# A nanobody against ribosomal protein uL29, swap by swap

The starting design was a 122-residue nanobody modelled against a largely helical face of large ribosomal subunit protein uL29 from Sulfolobaceae.

Target sequence: MTLKAKEIEKMEIEEIDKKINELQMELLKLRLQSKIGTLKNTASIRNTKKDIARLLTIKIRKEREKPSSANSNKT

Starting nanobody: QVQLVETGGGLVQAGGSLRLSCAASGNIDSLDDIGWYRQAPGKQRELVAAIYDGREPKYADSVQGRFTISRDNAKNAVYLQMNSLTPEDTAVYFCNALRFDIGIPISYDDYWGQGTQVTVSS

Folding the sequences together gives this model.
Amino acid sequence: MTLKAKEIEKMEIEEIDKKINELQMELLKLRLQSKIGTLKNTASIRNTKKDIARLLTIKIRKEREKPSSANSNKT
Amino acid sequence: QVQLVETGGGLVQAGGSLRLSCAASGNIDSLDDIGWYRQAPGKQRELVAAIYDGREPKYADSVQGRFTISRDNAKNAVYLQMNSLTPEDTAVYFCNALRFDIGIPISYDDYWGQGTQVTVSS
């Protein structure tokens, strides 16, 4: 996965969620391949988890910075 | 479970420097994200600096070039070097960490320190 933090910061929360869902499906596939012994690149699981963690980190920080997030920003 | 303790705050004159420390009671290598937030009186808490994915630093525009976040795994700590301080940097500074469990469903732990006061006099 080649998404960079700067690119993720430009994404809307909904786009980030969609990407996380896509990577979760990929991670499930990789984990199944590993369990049945067909996974050739075992580092792919770690790399996919790192990509998901990066997306999550940026999502959480964007949510904390949004003036219109949840009830905490009502005036 | 991880506990975070901030130290290094205090009173400093404008133009001065401080180094904040965030000591972790758990294994800091297990944390996916570590950062510093600050909250001035009457303002919302704001991100100051963070290490994305545990490695890639991010800074607020207002501190870019003046503050440096760093991590020392041997000492199980994260630091914020603050240079060229101005009175607008006066705030309580909080250490924050995230730990993700990338499963189905995804979950995470959100750890905060108690905060340390930084006061910059003119």

The binder's CDR3 loop covered a mostly nonpolar strip formed by target Ile52, Ala53, Leu56 and Ile60. Alongside it, binder Asp53, Asp33 and Asp110 formed salt bridges with target Arg54, Arg61 and Arg64, respectively. Numbering runs sequentially along each chain, rather than by an antibody scheme.

Every structure and every shift in binding here came from computation, not experiment. Each mutant was built on the best design so far, the parent, and compared with it.

## CDR3 and the nonpolar strip

The first swap, p.Phe100Asp, replaced a ring that lay against target Ala53, Leu56, Thr57 and Ile60. With it installed, the binder was predicted to be far inferior, and could not be placed reliably on the target. Burying a carboxylate against this greasy surface probably cost too much.

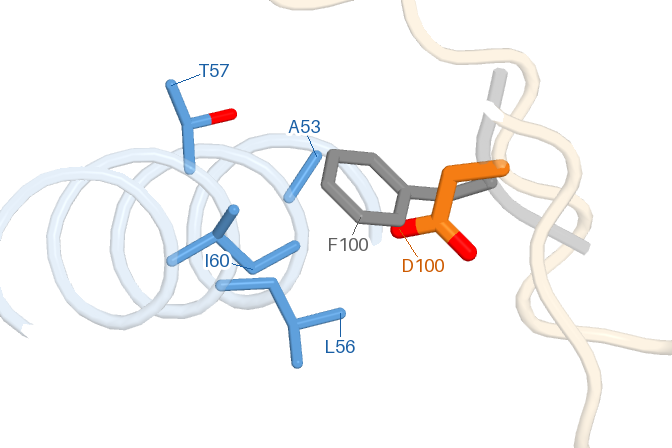
The p.Phe100Asp mutant laid onto the parent's pose by target Ala53, Leu56, Thr57 and Ile60, with the old side chain gray, the new one orange and the target blue. The close-ups each come from a single predicted structure, whose polar contacts are dashed; some don't hold up in repeat predictions, and the text doesn't count them.

The swap p.Phe100Val replaced the same ring with a small, branched side chain. It was predicted to bind more tightly and became the parent. Valine kept only Ala53 and Leu56, while binder Glu56 gained a hydrogen bond to the backbone of target Ala5. A compact hydrophobe may have let the binder settle better.

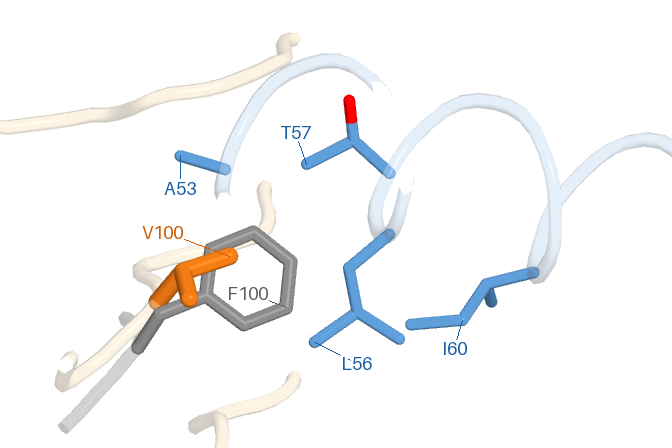
The p.Phe100Val swap with target Ala53, Leu56, Thr57 and Ile60.

Next came p.Pro105Thr, at a CDR3 position with no lasting target contact. Predicted binding was essentially unaffected, and proline stayed. Threonine only grazed target Gln24, apparently too little to matter.

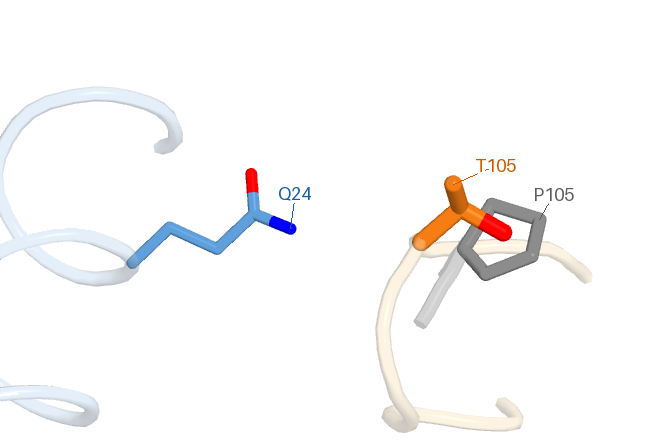
The p.Pro105Thr swap beside target Gln24.

## Around CDR2 and CDR3

The pair p.Gly54Asp + p.Ile104Val changed a residue in each loop, neither in steady contact with the target. Together they had no clear effect on modelled binding and were not kept. Binder Asp54 made a salt bridge to target Arg54 and a hydrogen bond to the Ala5 backbone, while Val104 remained out of contact. Binder Asp32, Asp33 and Asp53 lost some packing, perhaps cancelling the gains.

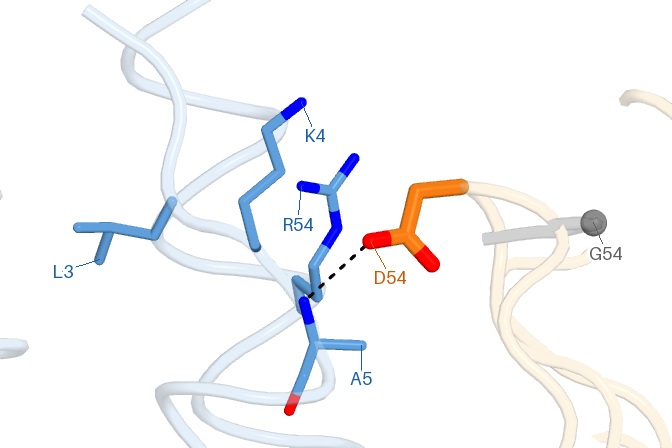
The p.Gly54Asp swap near target Lys4, Ala5 and Arg54, with the parent laid onto the new pose.

In p.Tyr108His, the outgoing CDR3 ring rested on target Leu56 and Ile60. The mutant's predicted affinity trailed the parent's. Histidine reached the same residues, but its smaller, more polar ring probably covered them less well.

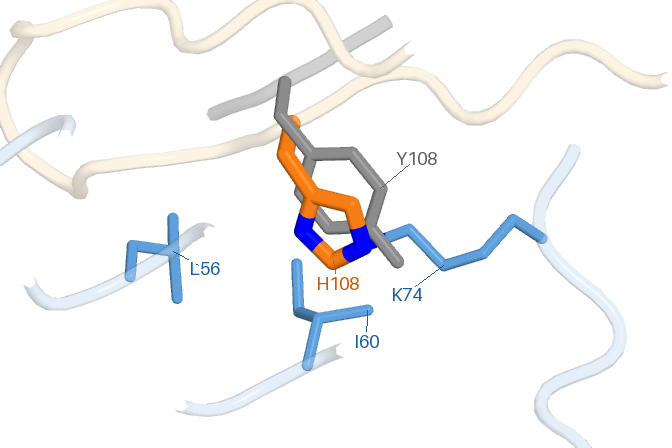
The p.Tyr108His swap with target Leu56 and Ile60.

The pair p.Tyr52Ser + p.Tyr108Thr removed that ring along with CDR2's Tyr52, which touched target Ala5, Ile58 and Arg61 and hydrogen-bonded to Glu9. This binder was predicted to be far inferior, with no dependable docking arrangement. Losing so much aromatic surface may explain it, though neither swap could be blamed alone.

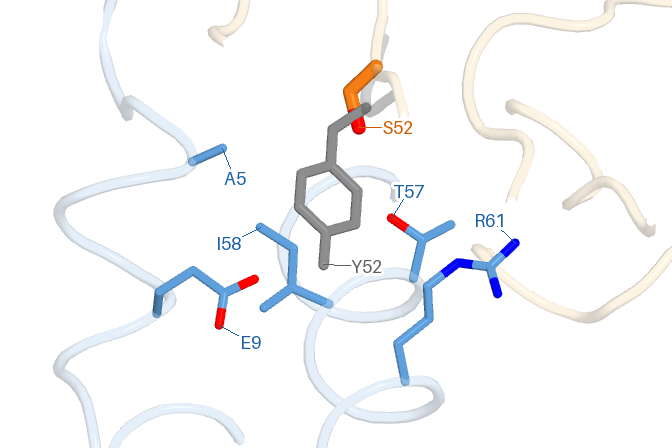
The p.Tyr52Ser swap laid onto the parent's pose, near target Ala5, Glu9, Ile58 and Arg61.

## Around target Thr57

In CDR1, p.Asp33Leu replaced a side chain that leaned on target Thr57 and formed a salt bridge with Arg61. Binding was expected to be far looser, and the model found no trustworthy placement. Leucine presumably left the arginine's charge without its partner.

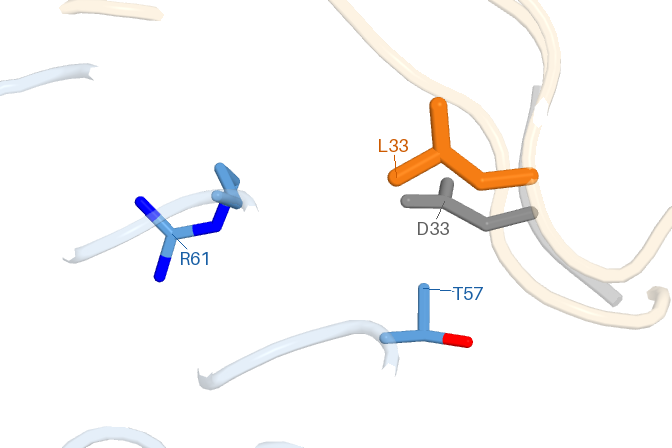
The p.Asp33Leu swap with target Thr57 and Arg61.

The swap p.Leu98Gln changed a CDR3 residue nestled against target Thr57 and Ile60. Predicted binding was greatly diminished, and the complex's arrangement became uncertain. A polar amide was probably a poor substitute for leucine against Ile60.

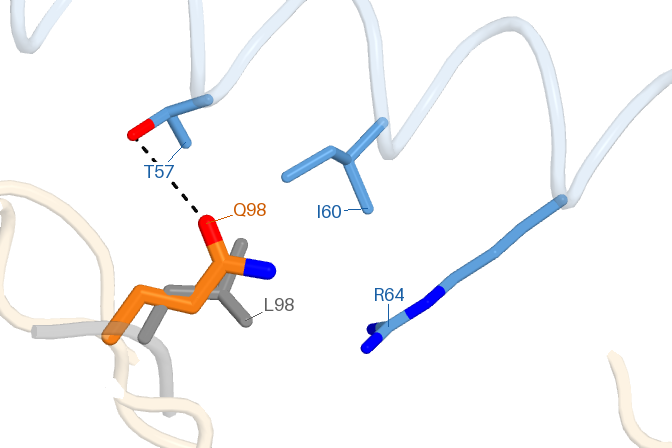
The p.Leu98Gln swap with target Thr57, Ile60 and Arg64.

## The margins of CDR3 and CDR1

The pair p.Asp101Asn + p.Ser107Thr altered CDR3 residues that made no steady target contact. Introducing them improved predicted binding, and both were carried forward. Asn101 stayed clear of the target and Thr107 just brushed its Leu56. The contacts did not explain the gain, and neither swap was tested alone.

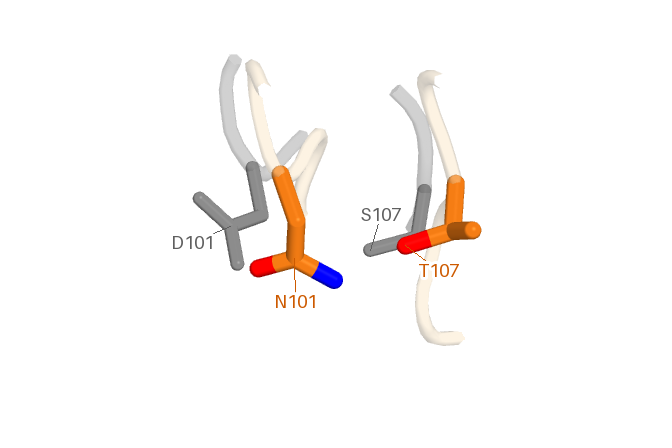
The p.Asp101Asn + p.Ser107Thr swaps, with no target residue close enough to draw.

In p.Ile34Met, the original CDR1 residue only skimmed target Arg61. Computed affinity roughly equalled the parent's, so isoleucine stayed. Methionine's contact was just as faint, suggesting that this side chain contributed little directly.

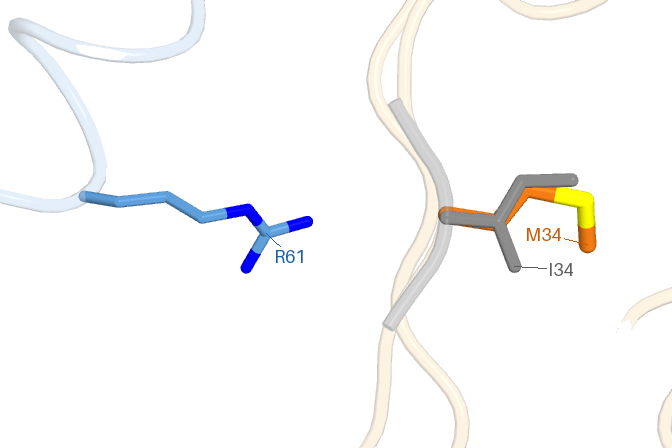
The p.Ile34Met swap beside target Arg61.

## The central helical face

The swap p.Asp33His returned to the aspartate that touched target Thr57 and paired with Arg61. With histidine there, the binder was predicted to be far inferior. The ring still reached Thr57, but the salt bridge disappeared, and binder Tyr37 and Ala50 also lost hold of Arg61. Taken with the leucine result, this suggested that the position needed its negative charge.

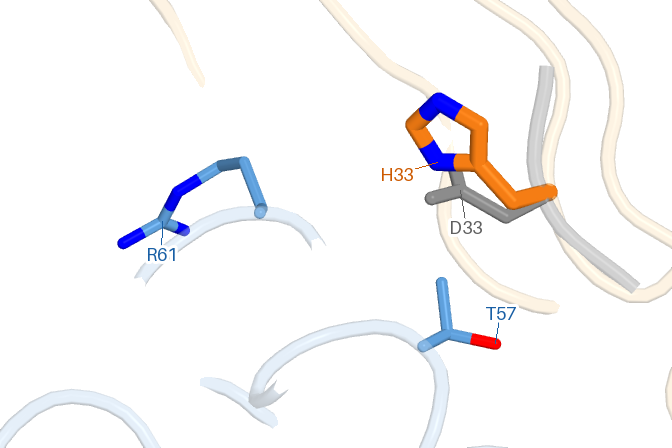
The p.Asp33His swap with target Thr57 and Arg61.

With p.Val100Pro, the residue replaced sat against target Ala53 and Leu56. The model pointed to looser binding. Proline kept Ala53 but lost Leu56, and binder Tyr37 lost its hydrogen bond to target Arg64. Although also compact and nonpolar, proline constrains the backbone and may have bent the loop unfavorably.

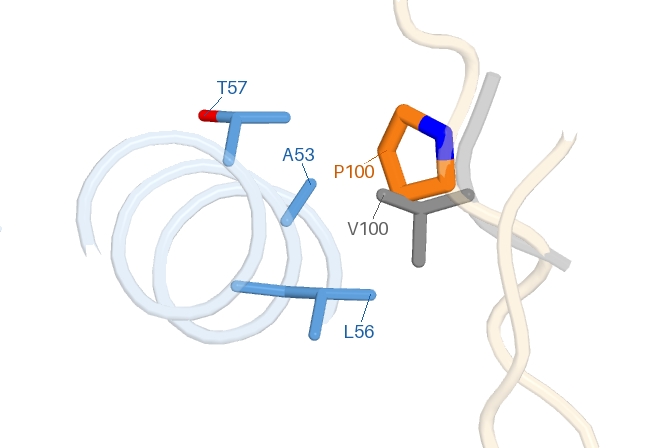
The p.Val100Pro swap with target Ala53, Leu56 and Thr57.

## CDR2 and the arginine-rich surface

The swap p.Tyr52Asn removed the ring that contacted target Ala5, Ile58 and Arg61 and hydrogen-bonded to Glu9. Predicted binding was enhanced, and this mutant became the parent. Asparagine made only glancing contact with target Ala5 and Arg54, so new contacts did not explain the result. The tyrosine may have crowded the site.

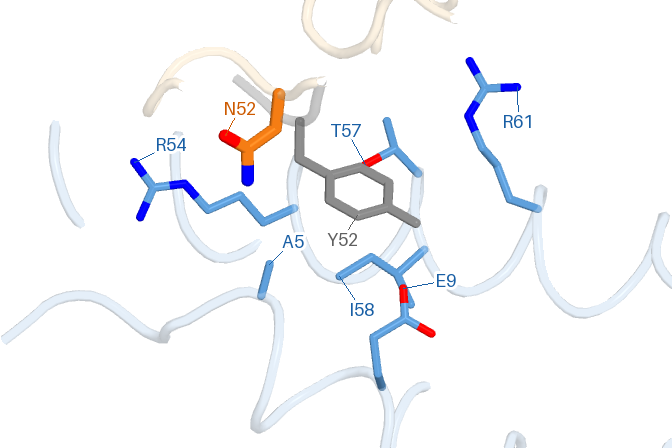
The p.Tyr52Asn swap among target Ala5, Glu9, Arg54, Ile58 and Arg61.

In p.Asp53Glu + p.Asn96Arg, the outgoing aspartate formed a salt bridge with target Arg54, and the asparagine hydrogen-bonded to target Arg61 and Arg64. The pair severely impaired predicted binding and left no credible pose. Putting an arginine beside the target's arginines was the likelier culprit, but the longer glutamate could also have contributed.

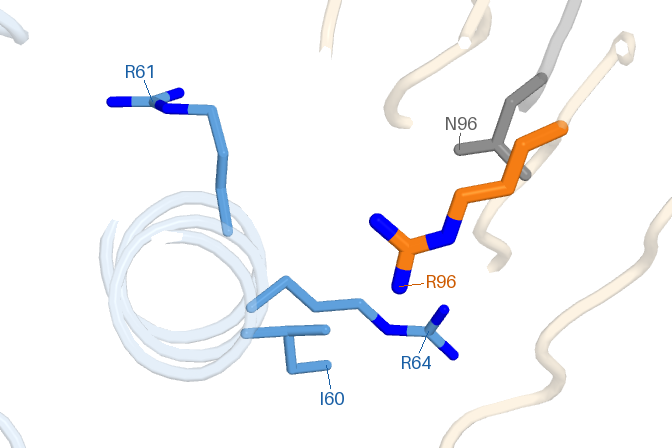
The p.Asn96Arg swap with target Ile60, Arg61 and Arg64.

The swap p.Asn52Trp put a large ring where asparagine lightly touched target Ala5 and Arg54. Modelled affinity fell far below the parent's. Tryptophan reached target Ile58, but binder Glu56 lost its grip on Ala5, and binder Arg55 came close to the like-charged target Arg54. Bulkier even than tyrosine, it probably pushed CDR2 out of position.

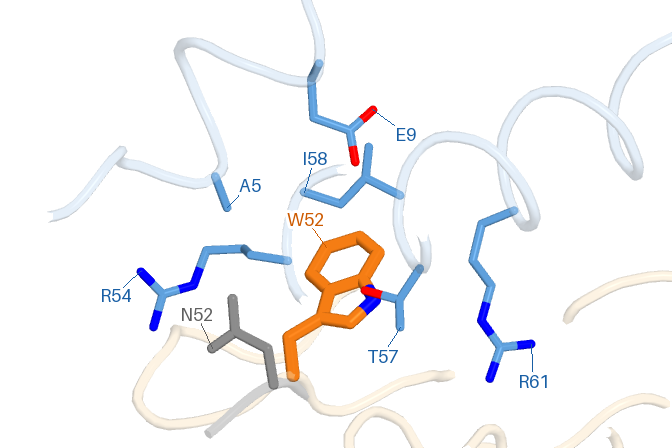
The p.Asn52Trp swap among target Ala5, Arg54 and Ile58.

## CDR1 beside target Arg61

The swap p.Gly35Tyr added a side chain where glycine only just met target Arg61. The resulting binder was predicted to be far inferior. Tyrosine pressed against Arg61, which lost its salt bridge to binder Asp33 and its hydrogen bond to Tyr37, and ended up near the positive binder Lys58. The ring seemed to fill space that the arginine needed.

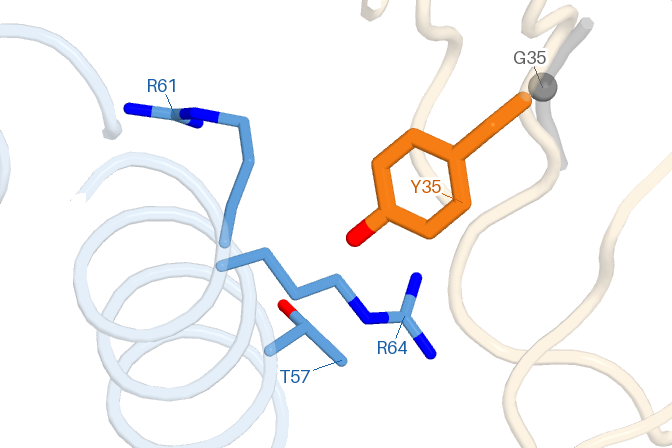
The p.Gly35Tyr swap with target Thr57, Arg61 and Arg64.

## What this target wants

The best design carried p.Tyr52Asn + p.Phe100Val + p.Asp101Asn + p.Ser107Thr. It was predicted to bind far better than the start, with a confidently modelled interface.

Final nanobody: QVQLVETGGGLVQAGGSLRLSCAASGNIDSLDDIGWYRQAPGKQRELVAAINDGREPKYADSVQGRFTISRDNAKNAVYLQMNSLTPEDTAVYFCNALRVNIGIPITYDDYWGQGTQVTVSS

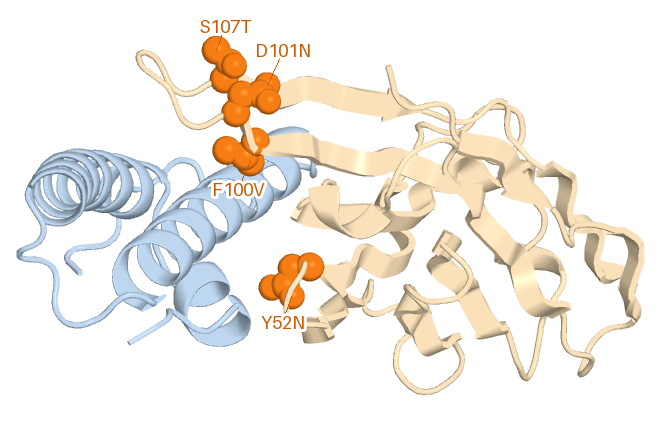
The final complex, with the target pale blue, the binder pale orange and the changed side chains as orange spheres.

The predictions favored a carefully fitted polar site for target Arg61: a negative charge at binder Asp33, hydrogen bonds from Tyr37 and Asn96, and room left by Gly35. Binder Asp53 and Asp110 supplied charge partners for target Arg54 and Arg64, and binder Lys58 for Glu9 and Glu65, though none was tested alone.

Over the target's nonpolar strip, the predictions favored leucine at binder position 98, a compact valine at 100 and tyrosine over histidine at 108. At binder position 52, a small polar asparagine beat the large rings. Asn101 and Thr107 were favored as a pair, for unclear reasons.

The changes to avoid were removing the charge at binder position 33, adding bulk at 35 or 52, making 98 polar, and putting aspartate or proline at 100. Positive charge near the target's arginines also looked risky. On this surface, modelled binding seemed to depend more on fit and matched chemistry than on extra contacts.